# Reshaping an antibody's interface with a bacterial isomerase

The target is N-(5'-phosphoribosyl)anthranilate isomerase from Rhodobacterales.

Target sequence, possibly a single domain: MRLDRKAILSPCQTQWLDQVFSARAVAKGGVVRRAVRDTERMVGRAILASEVRRCGFHMVECGGQFIVICNDGEVQIVV

Starting antibody Fv, with each chain numbered sequentially: VH: EVQLVQSGAEVKKPGESLKISCKASGYTFTDYYIGWVRQMPGKGLEWMGIIRPANLKARYSPSFQGQVTISADKSISTAYLQWSSLKASDTAMYYCARQKPIAPDNNYWGQGTLVTVSS VL: DIQMTQSPSSLSASVGDRVTITCQASQDVEIFLNWYQQKPGKAPKLLIYDATNLQTGVPSRFSGSGSGTDFTLTISSLQPEDIATYYCQQILIIPKQTFGQGTKVEIK

A model of the two together, with the target as the first chain:
């Protein structure tokens, strides 16, 4: 069952997401780190992953961090 | 107050180049996308593409890829739509619109720029 | 590309009538569908975002429903100022948006 995004997200949660995808983050090379713990508490990984996908961006999890790549280029894992 | 003010109407001949503008004010230009929408006379809305002013990357509908160039100048909060060689079929109203990527957006549109291309 | 098909293409109704416009997506777009109103000679205006949410300043006679591939815009009691063309738009993947072809609403 698909949930209404309005019913899930508070203004505080929406603001948190806006900061992840901020113009400053995009301008600085488009890489944003967030702790997995903080993400799960604020919006949950599913919502963050959905918004990353909707932007055409990428997200990886590494060492307790989510790494959001605010760039729609093809991703290659070198190591 | 948020405003998108577009450049004035244009009358052109086939083969000429054209660059129309969309000047944004009342908000931080780099926080939002600017999209371009075509409306041919008597027809519906067609999404052309979008630009992210923070990094100046543009993305296009497949129908418009290679047909137009979307760009922006951050220093004057202005987005552009341009053609290198106009066709009669480019006759249309062109709108710019602001879009926020994540949260629900207040919808702001420019007033439109009428482009007429005739022999 | 995700194609959006609206029905009907046009309609005529009387003031006070309930008007229903549908929009069908060729693929699942979840809730990421907007409705716009465009009056003659003017830029489009956002009415409904994310399928069901009324934009600030839009009269409560407008409502949206649906998810997935089938969406409906309803005007509970048509008013003279509602003469316009209405468009749906999917925004599932933001750099890959698509409008429906539009529905023209007129007063009898």

Every structure and binding outcome here is a computer prediction rather than a measurement.

## 1. Does heavy Y33I+I102P with light I31W+L92Y disrupt association with the target?

No, predicted association improves, and this becomes the reference, the design that subsequent changes build on and are compared with.

The pose shifts. Light Trp31 spreads its broad ring across target Leu3, Lys6 and Ser50, whereas isoleucine rested on Arg5. Light Tyr92 lies against target Arg53, and its backbone hydrogen bond moves there from Arg54. Heavy Pro102 keeps isoleucine's contacts with target Leu17, Phe21 and Glu51, while heavy Ile33 has no steady partner. The aromatic rings may cover the surface better, but no single change can take the credit.

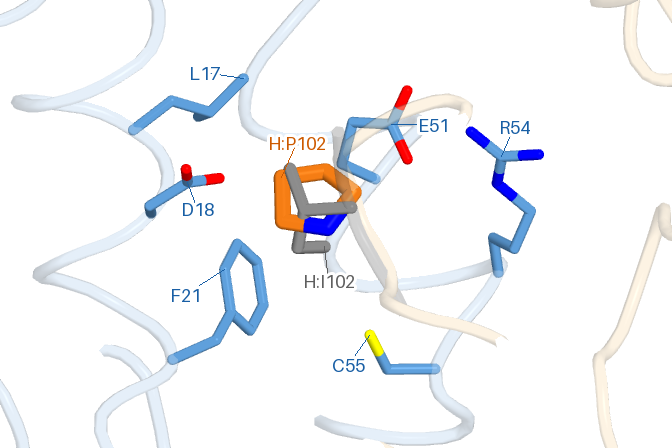
Heavy I102P near target Leu17, Phe21 and Glu51, with the old side chain gray, the new one orange and target residues blue. Throughout, dashed lines are the polar contacts of just the one model drawn; the text counts only contacts that most of the models share.

## 2. What's the verdict on heavy K100R with light Y92V?

Unfavourable, with weaker predicted binding, so the reference stays. Heavy Arg100 preserves lysine's salt bridge to target Asp18. Light Val92, however, only grazes target Arg53, losing tyrosine's packing and backbone hydrogen bond. That seems the likelier cause.

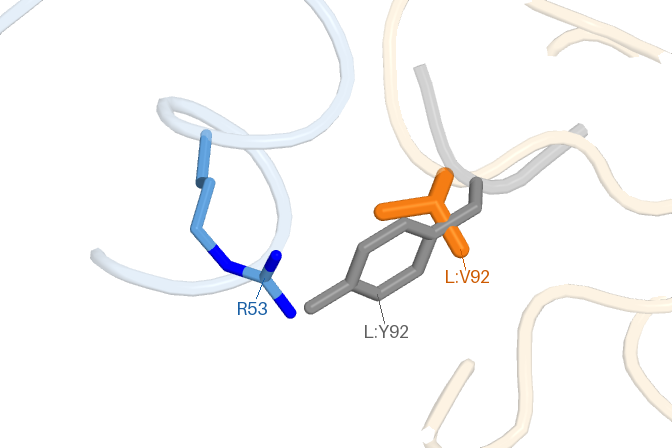
Light Y92V beside target Arg53.

## 3. Is the heavy R59E+P101R variant a poorer binder than the reference?

Yes, it is predicted to be poorer and is dropped. Heavy Arg59 forms a salt bridge with target Asp72, and glutamate turns that into a meeting of negative charges. Heavy Arg101 gains a bridge to target Asp18, but neighbouring heavy Pro102 loses target Leu17 and Phe21. Repulsion and lost packing may outweigh the gain.

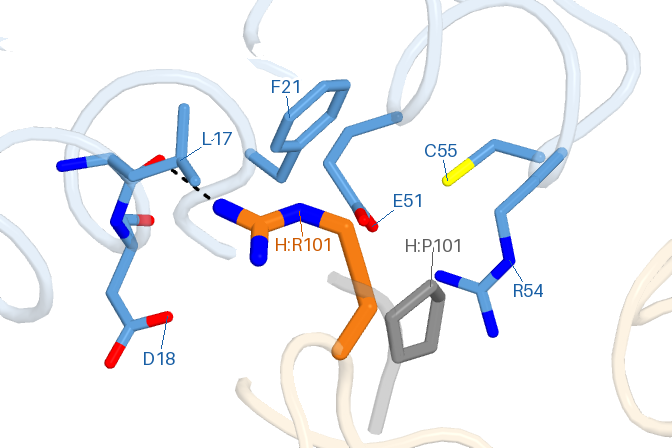
Heavy P101R near target Asp18, Phe21 and Cys55.

## 4. In what direction, if any, does heavy P102L with light D28R+I91Y+Y92A move binding?

Sharply downward in the prediction, so the reference stands. No reliable pose emerges, leaving only the old contacts as clues. Light Asp28 pairs with target Arg2, which an arginine could repel. Light Ala92 lacks the ring that covers target Arg53, and light Tyr91 adds bulk where isoleucine meets target Arg54.

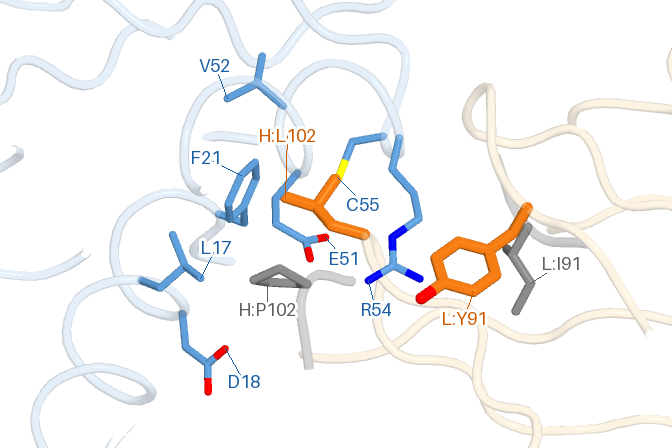
Heavy P102L and light I91Y laid onto the reference pose, near target Phe21, Glu51 and Arg54.

## 5. Would heavy P102L with light Y92L be preferred over the reference?

No, the reference is expected to bind better and is kept. Heavy Leu102 still occupies proline's patch on target Leu17, Phe21 and Glu51. Light Leu92, like valine, gives up close contact with target Arg53. A flat ring may suit arginine better than a branched side chain does.

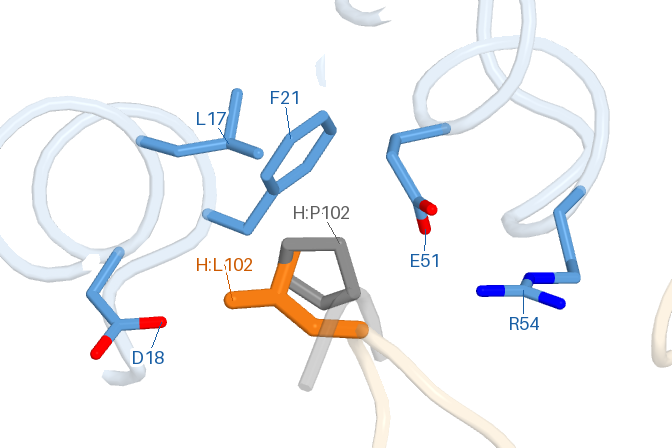
Heavy P102L among target Leu17, Asp18, Phe21 and Glu51.

## 6. Is heavy K100H+P101W with light D50E+Y92D something I'd regret ordering?

Probably: predicted binding gets much worse, and the changes are discarded. The pose is too uncertain to read. The changes put at risk heavy Lys100's salt bridge to target Asp18, light Asp50's bridges to target Lys6 and Arg54, and light Tyr92's packing. Which matters most is unclear.

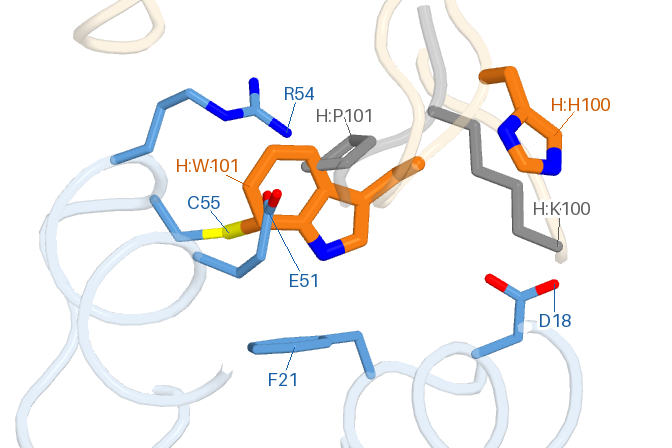
Heavy K100H+P101W near target Asp18, Phe21 and Cys55.

## 7. Does heavy D31R with light P95Y disrupt association?

No, modelled association is stronger, giving a new reference. Light Tyr95, in CDR-L3, reaches target Gly56, where proline has no steady contact. Glycine's lack of a side chain can let a ring approach closely. Heavy Arg31, like the aspartate it replaces, only brushes the target, while heavy Lys57 gains a salt bridge to target Asp72.

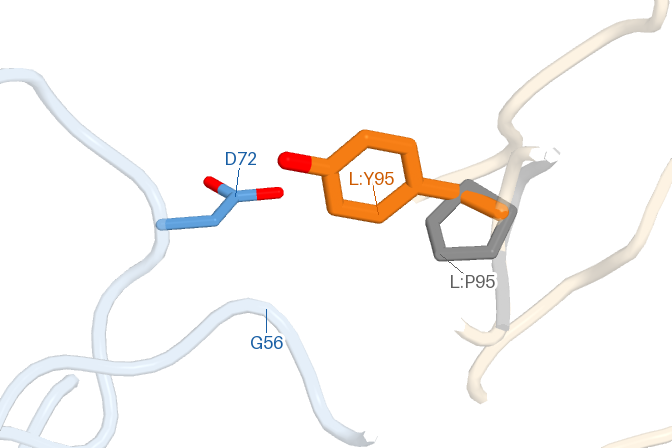
Light P95Y with target Gly56 and Asp72.

## 8. What's the verdict on heavy A54H+P102G?

Neutral. Predicted binding is about the same, so the reference stays. Heavy His54 hydrogen-bonds to the backbone of target Ala27, where alanine only packs. Heavy Gly102 gives up proline's close fit against target Leu17, Phe21 and Glu51. Either gain and loss cancel, or that fit matters less than it appears to.

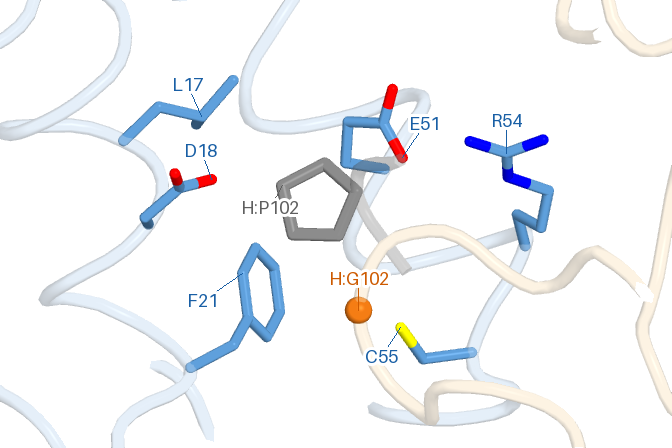
Heavy P102G near target Leu17, Phe21 and Glu51.

## 9. Does heavy N55Y with light Y92W make a poorer binder than the reference?

No, the prediction is roughly equivalent, and neither change is kept. Heavy position 55 only skims the target with either residue. Light Trp92 reproduces tyrosine's packing and backbone hydrogen bond with target Arg53, supporting the idea that this position suits an aromatic ring.

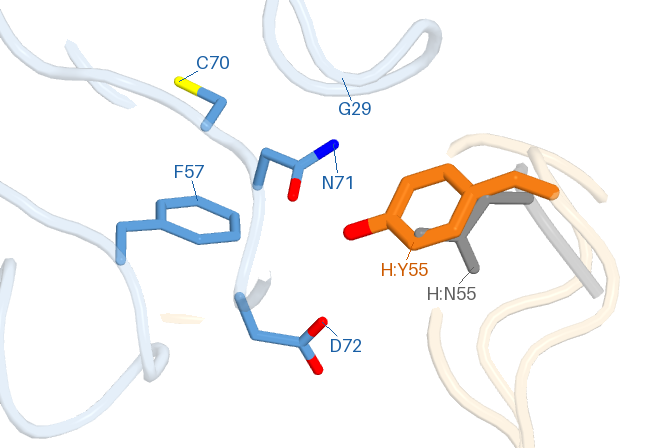
Heavy N55Y near target Gly29, Cys70, Asn71 and Asp72, with the old binder laid onto the new pose.

## 10. In what direction, if any, does heavy I33W move binding?

Upward, by prediction, and the variant becomes the reference. Isoleucine at this CDR-H1 position has no steady partner, while tryptophan reaches target Phe57. Nearby, heavy Arg52 trades its hydrogen bond to the backbone of target Cys55 for bonds to Val26 and Cys70, and heavy Arg31 gains one to target Ser22. This lone change earns the credit, probably through aromatic packing and the adjustments around it.

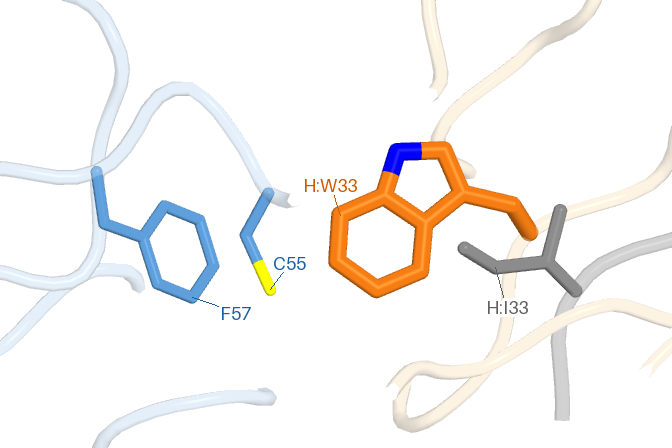
Heavy I33W beside target Cys55 and Phe57.

## 11. Would light I93S+I94F be preferred over the reference?

Yes, it is computed to bind better, and both changes carry forward. Light Phe94 keeps the backbone-to-backbone hydrogen bond with target Arg54 and extends its packing from Cys55 to Arg54 as well. Light position 93 is marginal before and after, so the new ring is the more plausible contributor.

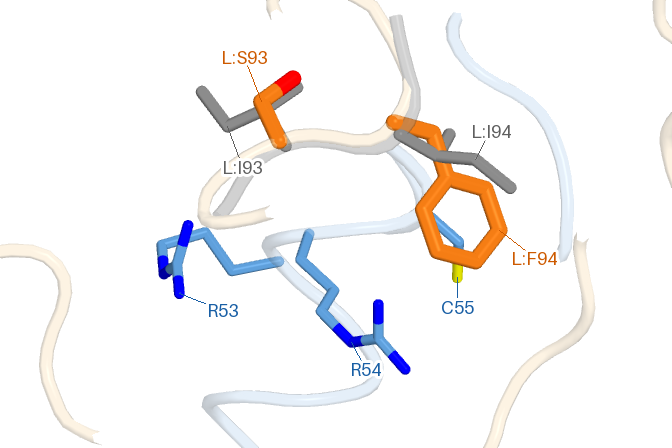
Light I93S+I94F alongside target Arg53, Arg54 and Cys55.

## 12. Would I regret ordering heavy T30G with light E30F?

Probably, since predicted binding falls steeply, and the reference is kept. There is no trustworthy pose to inspect. In the reference, heavy Thr30 hardly meets the target, but light Glu30 hydrogen-bonds to target Ser50 and forms a salt bridge with Arg53. Phenylalanine's side chain can do neither, which may explain the fall.

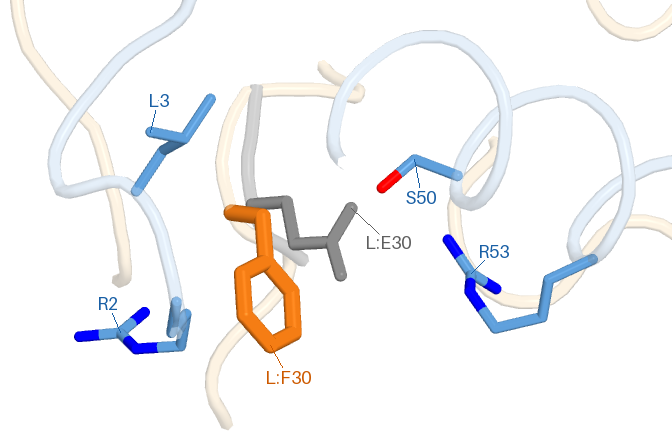
Light E30F laid onto the reference pose, near target Ser50 and Arg53.

## 13. Does heavy P101V with light W31I disrupt association?

Yes, severely in the prediction, so neither change stays. Light Ile31 contacts target residues Leu3 to Lys6 but lacks tryptophan's reach to helical Ile47 and Ser50. Light Tyr92 also loses its hydrogen bond to target Arg53. Heavy Val101 keeps proline's contacts with target Phe21 and Cys55, though it may hold CDR-H3 less firmly.

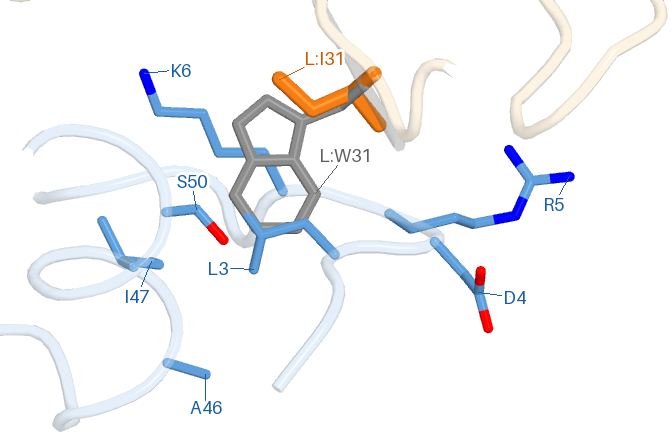
Light W31I among target Leu3, Lys6, Ile47 and Ser50.

## 14. What's the verdict on heavy P101I+A103N?

Unfavourable, with far weaker predicted binding, and the reference stands. Heavy Ile101 still meets target Phe21 and Cys55, and heavy position 103 remains peripheral, so local contacts explain little. Farther off, heavy Trp33 loses target Cys55 and Phe57, hinting that a reshaped CDR-H3 unsettles its neighbours.

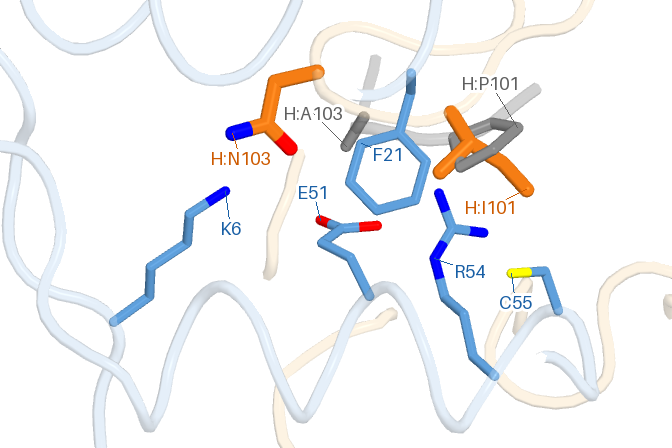
Heavy P101I+A103N near target Phe21, Glu51 and Cys55.

## 15. Is the heavy K57A+D105H variant a poorer binder than the reference?

Yes, it is predicted to be much poorer and is set aside. Heavy Lys57 pairs with target Asp72, and heavy Asp105 with target Arg54. Neither replacement holds a steady contact, so the lost salt bridges are the likely cause, although their shares cannot be separated.

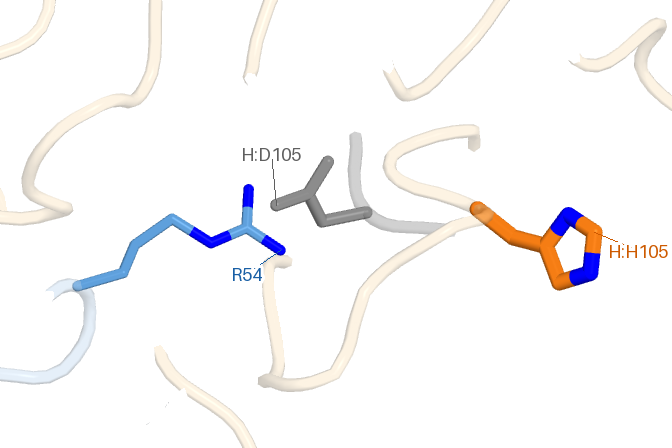
Heavy D105H beside target Arg54.

## What does this target want from a binder?

The best design comes from step 11 and is predicted to bind far better than the start, with a confidently modelled interface. It carries heavy D31R+Y33W+I102P and light I31W+L92Y+I93S+I94F+P95Y.

Final sequence: VH: EVQLVQSGAEVKKPGESLKISCKASGYTFTRYWIGWVRQMPGKGLEWMGIIRPANLKARYSPSFQGQVTISADKSISTAYLQWSSLKASDTAMYYCARQKPPAPDNNYWGQGTLVTVSS VL: DIQMTQSPSSLSASVGDRVTITCQASQDVEWFLNWYQQKPGKAPKLLIYDATNLQTGVPSRFSGSGSGTDFTLTISSLQPEDIATYYCQQIYSFYKQTFGQGTKVEIK

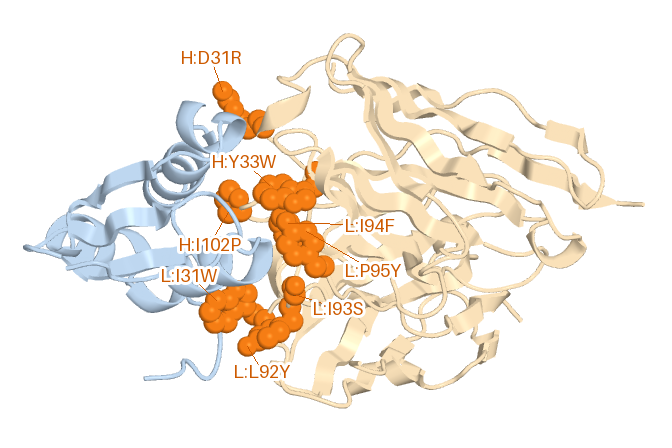
The final complex, with the target pale blue, the binder pale orange and side chains that differ from the start as orange spheres.

The predictions favour aromatic side chains along the target stretch from Ile47 to Phe57. Heavy Trp33, against target Cys55 and Phe57, has the cleanest evidence. Grouped changes also support light Trp31 across target Leu3, Lys6, Ile47 and Ser50, tyrosine or tryptophan at light 92 against target Arg53, and light Phe94 against target Arg54 and Cys55.

They also favour complementary charges. Light Asp28, Glu30 and Asp50 pair with target Arg2, Arg53 and Lys6 respectively. Heavy Asp105 meets target Arg54, while heavy Lys57 and Arg59 share target Asp72.

Near target Phe21, they favour keeping heavy Pro101: every variant replacing it fares worse, though always alongside other changes. Heavy Pro102 seems more negotiable, since a variant with glycine there holds level.

The changes to avoid, on these predictions, are removing or reversing the paired charges and swapping the contact rings for smaller side chains. A new ring looks most useful where it adds packing without displacing a salt bridge.